# Side-chain swaps in a minibinder against a *Streptomyces* phosphatase

A tryptophan, bearing the largest of the aromatic side chains, marked the binding site on the low molecular weight protein-tyrosine-phosphatase of *Streptomyces coelicolor*. The site's loops also held two adjacent tyrosines and several acidic residues. All structures and binding effects described here were computed, and none was measured experimentally.

Target sequence: MTYRVCFVCTGNICRSPMAEAVFRARVEDAGLGHLVEADSAGTGGWHEGEGADPRTEAVLADHGYGLDHAARQFQQSWFSRLDLVVALDAGHLRALRRLAPTERDAAKVRLLRSYDPAVAGGDLDVPDPYYGGRDGFEECLEMVEAASTGLLAAVREQVEGRAA

Starting binder, 71 residues: RKYAGVGMTNEQVLERFAPILRKPIAYLLEPSASEQAKQEFLEEMRGDFAYNFKSKEHQELLLNYVKRALQ

Computed backbone of the complex, before any changes:
């Protein structure tokens, strides 16, 4: 029995695979790999089966993260097996909550940057770097890393609360 | 941060970036795709173009390209 986290953006080739890789590394570093699982998906299906964007792969590799990825479209039926659905921007949040079959499932959807205390009250979106250059992907990684610290703390609290 | 399309004419922007948009456009033109999905994509593209392009003219150019393609 594991706590399951799914990161969601549009195409599942840039932002959400990056978030998955970073968060998985943080889970492993915390010794929580036996209690927490992470994966990712997209709201759109047009990249299904493709690997991550080469720029996502390069940025992750340069910063010591691993990723083995094939893009998938997020399915309504997945809500029942997931504990937390982490949206990369407000548009993803709205789309996922609209897709959720119940209010309980909709409540599982949270914005990634809501876990970054430095952004409280500010812009909680992780912008899509797809149309730009490498520096947008580096910026995306910075946002993901910053949010992953708070996300790990929140998830740890949930899994330890279950054990209590 | 480096922006996309800097120093390009409108024709150069369309030539460079329109091909990147063809796959999602084709997906959204499938009969199974909803009008809601098209509207969500347009809203998302507005934000994405604003992030990646400094030129408002280029942002509107690409957004209009997507709008016309999805009509």
């Amino acid at each position: 029995m594991t706590y399951r986290v799914c990161f969601v953006c549009t195409g599942n080739i840039c932002r959400s695979p990056m978030a998955e890789a970073v968060f998985r590394a943080r889970v492993e570093d915390a010794g929580l790999g036996h209690l927490v699982e992470a994966d990712s998906a997209g709201t759109g299906g047009w990249h299904e089966g493709e690997g991550a964007d080469p720029r996502t792969e390069a940025v992750l590799a340069d910063h010591g993260y691993g990723l083995d990825h094939a893009a998938r479209q997020f399915q309504q039926s997945w809500f029942s097996r997931l504990d937390l659905v982490v949206a990369l921007d407000a548009g993803h949040l709205r789309a996922l909550r609209r897709l959720a079959p119940t209010e309980r499932d909709a409540a599982k959807v949270r914005l990634l940057r809501s876990y970054d205390p430095a952004v409280a009250g500010g812009d909680l979106d992780v912008p899509d770097p797809y149309y730009g250059g490498r520096d947008g992907f580096e910026e995306c990684l910075e946002m993901v890393e910053a949010a992953s610290t708070g996300l790990l703390a929140a998830v740890r609290e949930q899994v330890e609360g279950r054990a209590a | 941060r480096k922006y996309a399309g800097v120093g390009m004419t409108n024709e150069q922007v369309l030539e460079r970036f329109a091909p990147i948009l063809r796959k999602p456009i084709a997906y959204l033109l499938e009969p199974s795709a909803s009008e809601q999905a098209k509207q969500e994509f347009l809203e998302e593209m507005r934000g994405d173009f604003a992030y990646n392009f400094k030129s408002k003219e280029h942002q509107e150019l690409l957004l209009n390209y997507v709008k016309r393609a999805l009509q």

Each mutant was made from, and compared with, the best design so far, termed the parent.

## Phe41→Arg

Phe41, in the binder's second helix, rested against target Trp46. With arginine there, the mutant scored far below the parent and had no reliable bound structure. A flexible, charged chain was probably a poor substitute for a ring against the indole.

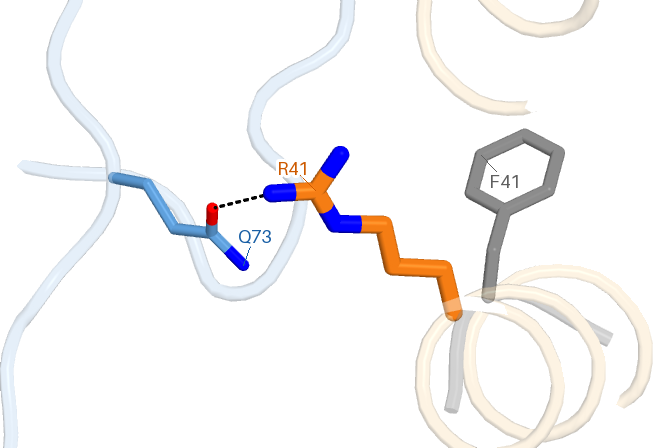
Phe41→Arg near target Gln73, with the parent overlaid on the new pose (old side chain gray, new orange, target blue). These views use one predicted model apiece and draw its polar contacts as dashes; the text follows the consensus of the predictions, so the two can differ.

## Lys2→Asn and Tyr51→His

Binder Lys2 made a backbone hydrogen bond to target Asp135, while binder Tyr51 touched target Pro127 and Asp128 and hydrogen-bonded to Glu139. Predicted binding was essentially unchanged by the swaps, and the parent was kept. Asn2 still bonded to Asp135, but His51 retained only Pro127. Gains elsewhere, including binder Phe17 against target Tyr131, may have offset the losses.

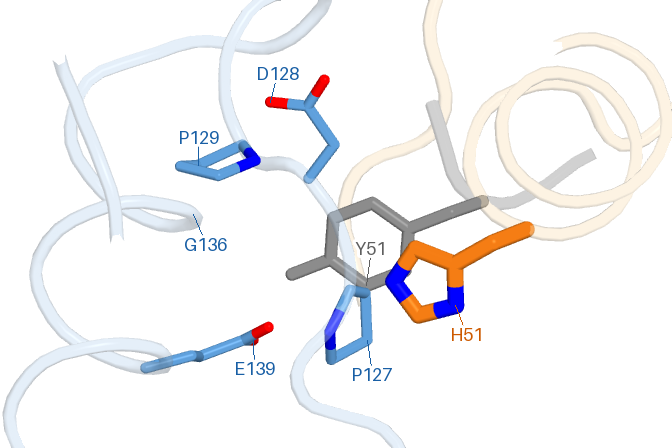
Tyr51→His beside target Pro127, Asp128 and Glu139.

## Ala4→Trp

Ala4, in the binder's opening loop, only grazed target Tyr131 and Gly132. Tryptophan greatly reduced predicted binding, and the binder could not be placed with confidence. There may have been too little room for an indole.

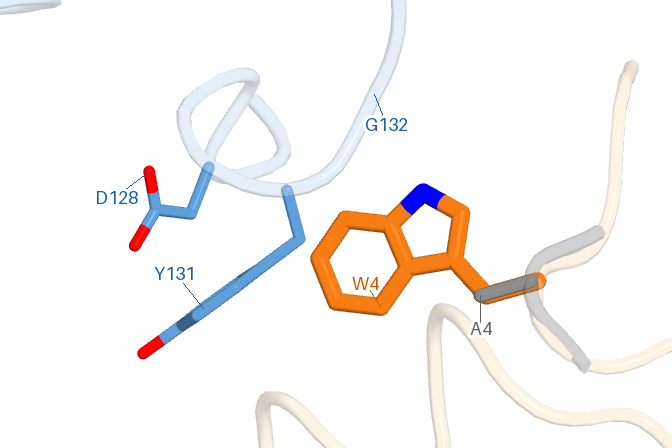
Ala4→Trp near target Asp128, Tyr131 and Gly132, with the parent overlaid on the new pose.

## Lys2→Tyr and Gln36→Thr

Binder Lys2 had its backbone bond to target Asp135, and binder Gln36 lightly brushed target Arg98. This mutant was predicted to bind much more weakly. No dependable complex emerged to explain why, and neither swap could be singled out.

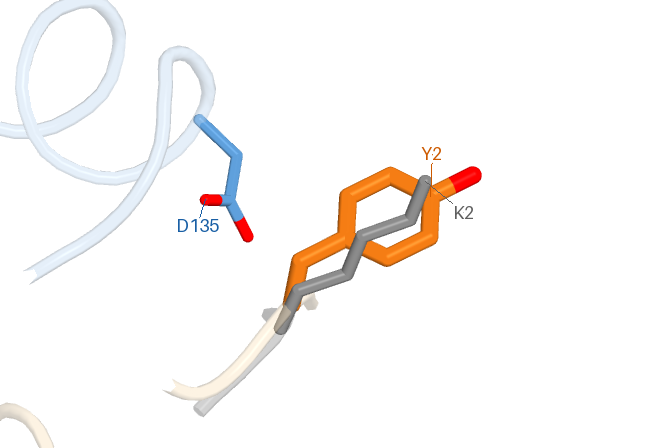
Lys2→Tyr near target Asp135.

## Phe49→Met and Tyr51→Val

Binder Phe49 lay against target Tyr131, and binder Tyr51 reached target Pro127, Asp128 and Glu139. Replacing both rings reduced predicted binding. Met49 still met Tyr131, whereas Val51 touched only Pro127, and binder Arg1 lost its salt bridge to Glu139. Less aromatic surface and the loss of both links to Glu139 were plausible causes.

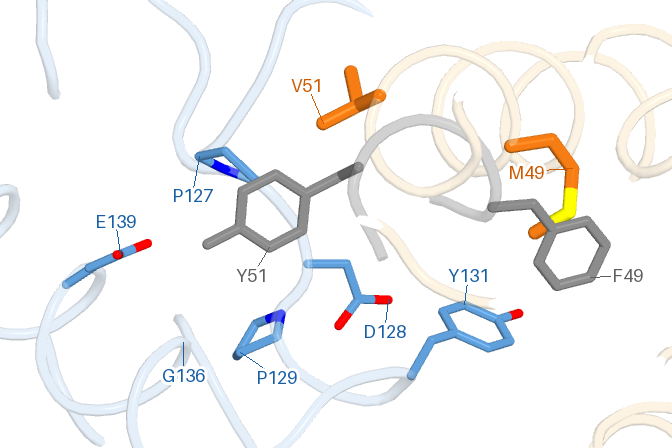
Phe49→Met and Tyr51→Val among target Pro127, Tyr131 and Glu139.

## Ile20→Met and Tyr27→Phe

In the binder's first helix, Ile20 contacted target Tyr130 and Tyr131, while Tyr27 covered target Gly45 and Trp46 and hydrogen-bonded to Gln73. The mutant scored far above the parent and replaced it. Both new side chains kept the same packing partners, and the Gln73 bond disappeared. Flexible methionine may have fitted the tyrosines better, but the contacts alone did not explain so large a gain.

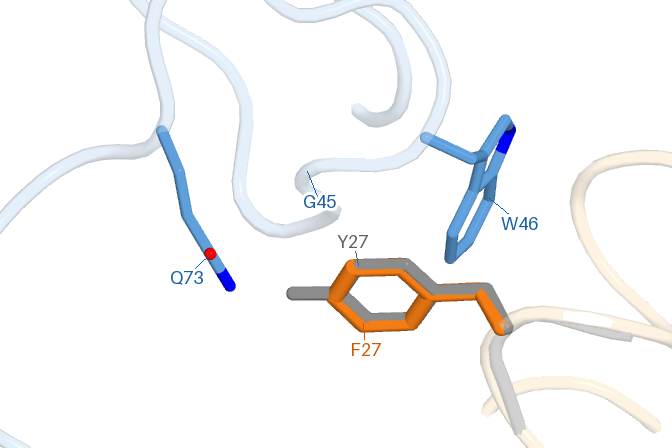
Tyr27→Phe beside target Gly45, Trp46 and Gln73.

## Glu40→Asp and Met45→Leu

Binder Glu40 formed a salt bridge with target Arg98, and binder Met45 leaned on target Tyr131. Predicted binding improved, and both swaps were carried forward. Asp40 and Leu45 preserved those interactions, while binder Leu28 newly reached target Trp46. Side chains with fewer rotatable bonds may have cost less to order on binding.

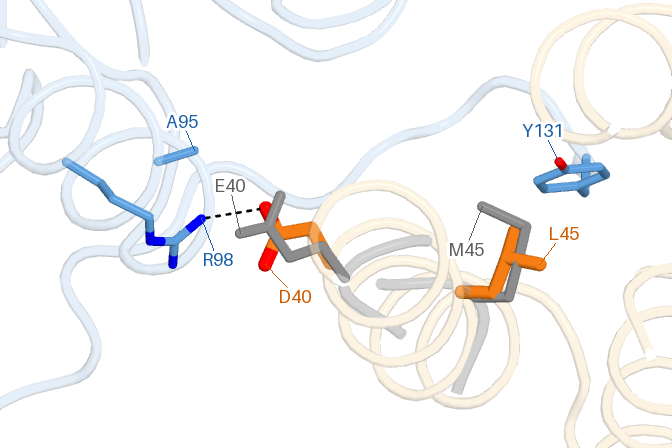
Glu40→Asp and Met45→Leu with target Ala95, Arg98 and Tyr131.

## Phe27→Tyr and Gln36→Glu

Binder Phe27 sat on target Gly45 and Trp46, and binder Gln36 now lay against target Arg98. The mutant scored about level with the parent, which was retained. Tyr27 recovered the bond to target Gln73 and Glu36 added a salt bridge to Arg98, but binder Leu28 left Trp46. The new polar bonds perhaps only repaid the cost of shedding water.

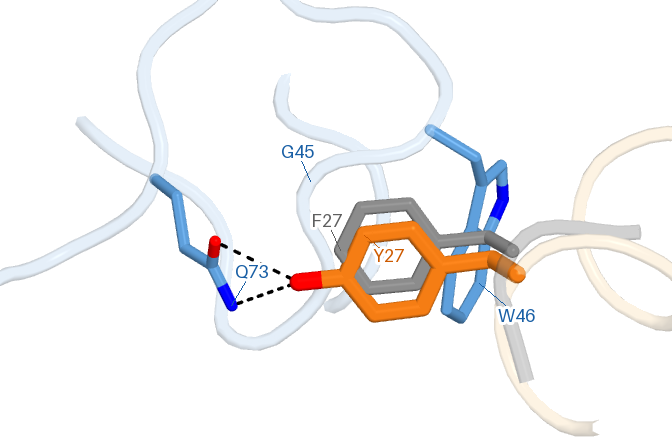
Phe27→Tyr beside target Gly45, Trp46 and Gln73.

## Phe27→Met and Phe49→Tyr

Of these binder phenylalanines, Phe27 faced target Gly45 and Trp46, and Phe49 faced target Tyr131. Predicted binding was sharply reduced, leaving no trustworthy pose. Either losing a flat ring at 27 or burying a hydroxyl at 49 could have been responsible.

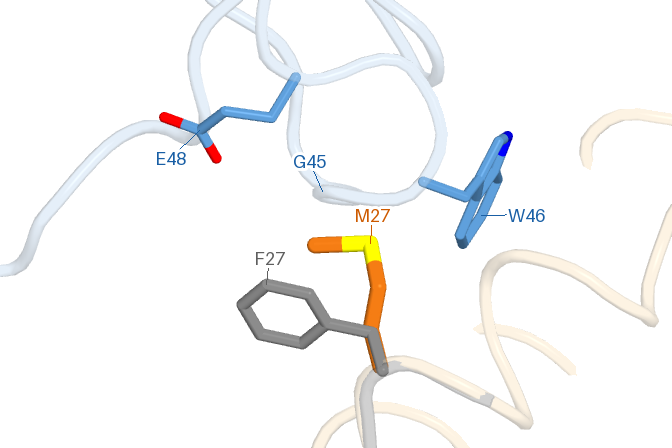
Phe27→Met near target Gly45, Trp46 and Glu48, with the parent overlaid on the new pose.

## Asp48→Ala

Binder Asp48 touched target Tyr131 and Asp128, bringing two negative charges close together. The alanine mutant was predicted to bind more tightly and became the parent. Ala48 kept both contacts without the charge, so relief of repulsion was the likely reason. Nearby, binder Tyr51 gained target Pro129, and binder Glu44 regained a salt bridge with target Arg15, although it also approached Asp128.

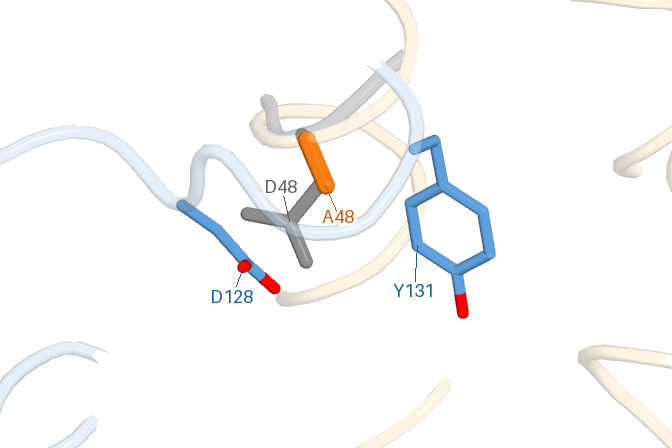
Asp48→Ala against target Asp128 and Tyr131.

## Phe27→Leu

The ring of binder Phe27 spanned target Gly45 and Trp46. With leucine, the design scored slightly below the parent. Leu27 held only Trp46, and binder Lys23 lost its own contact with that residue. A branched aliphatic chain apparently replaced most, but not all, of what the ring supplied.

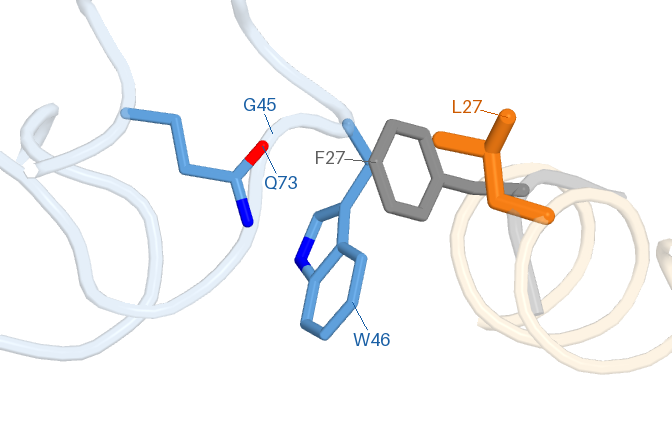
Phe27→Leu beside target Gly45, Trp46 and Gln73.

## Asn52→Val

Binder Asn52 hydrogen-bonded to the backbone of target Asp128 and Gly132 while nestling against Pro129, Tyr131 and Gly132. Far weaker binding was predicted for the valine mutant, whose placement was uncertain. Valine's side chain cannot form hydrogen bonds, which suggested that the amide had anchored the binder to this loop.

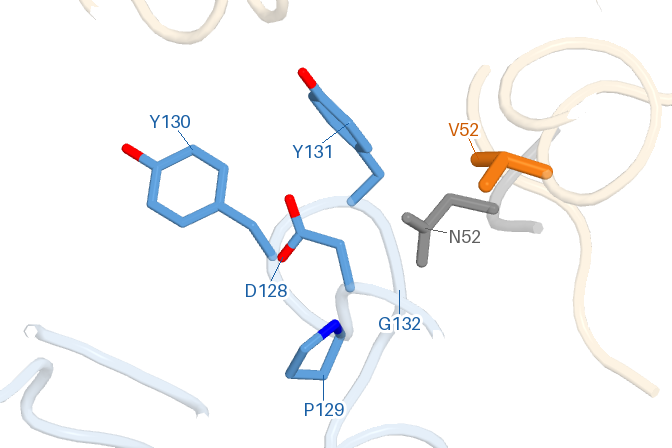
Asn52→Val along the target loop from Asp128 to Gly132.

## Arg16→Lys

Arg16, in the binder's first helix, had no persistent partner on the target. Lysine left predicted binding about the same, and the parent stood. Lys16 likewise made no lasting contact, as suited a swap that conserved charge outside the interface.

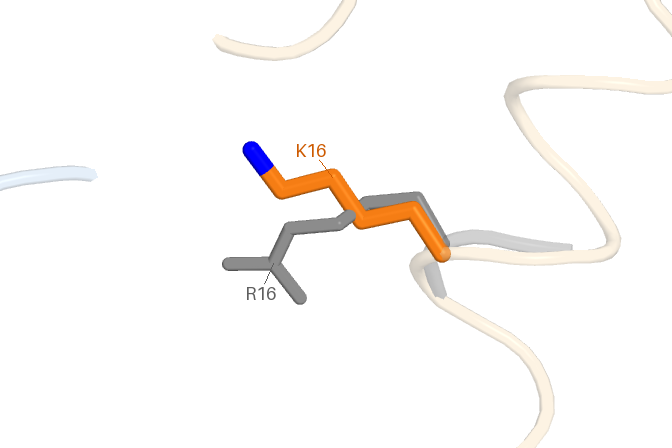
Arg16→Lys, with no target residue near enough to draw.

## Leu28→Tyr and Tyr51→Asn

Binder Leu28 touched target Trp46, while binder Tyr51 lay across target Pro127, Pro129 and Gly136 and bonded to Glu139. The mutant scored below the parent. Tyr28 stayed on Trp46; Asn51 kept Pro127 and bonded to the backbone of target Asp128, but lost its other partners. Binder Glu44 also lost its bridge to target Arg15. Shorter reach at 51 may have contributed, though neither swap was tested alone.

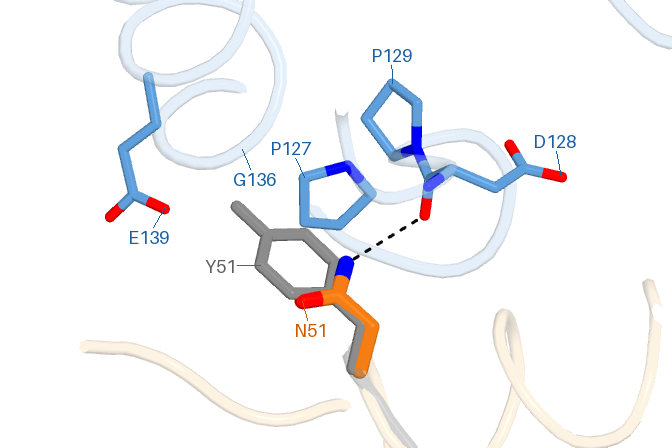
Tyr51→Asn among target Pro127, Asp128, Pro129, Gly136 and Glu139.

## The resulting design

The best design carried Ile20→Met, Tyr27→Phe, Glu40→Asp, Met45→Leu and Asp48→Ala, and scored far above the start.

Final sequence: RKYAGVGMTNEQVLERFAPMLRKPIAFLLEPSASEQAKQDFLEELRGAFAYNFKSKEHQELLLNYVKRALQ

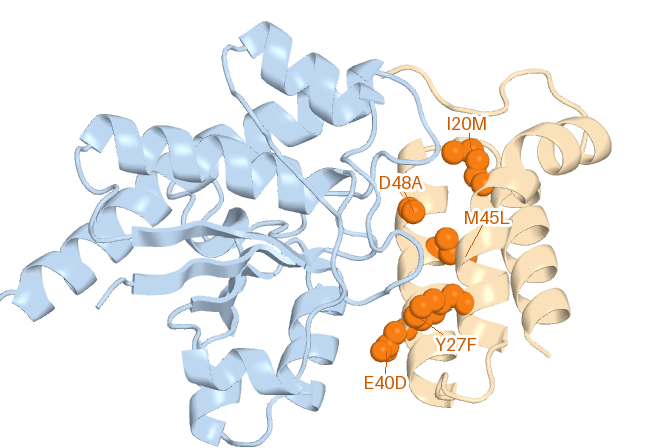
The final complex, with the target pale blue, the binder pale orange and side chains differing from the start as orange spheres.

The predictions favored largely nonpolar surfaces around the target's aromatic residues: binder Pro24, Phe27, Leu28 and Phe41 around Trp46, and binder Met20, Leu21, Leu45 and Phe49 around Tyr131. Along the target loop containing Asp128, they favored a small, neutral side chain at binder position 48, a hydrogen-bonding amide at 52 and, less certainly, tyrosine at 51. Binder Arg1, Lys23, Asp40 and Glu44 supplied opposite charges to target Glu139, Glu50, Arg98 and Arg15, respectively.

The predictions disfavored arginine at binder position 41, tryptophan at 4, an acid at 48 and valine at 52. Additional polar bonds to target Gln73 and Arg98, introduced together, brought no predicted benefit.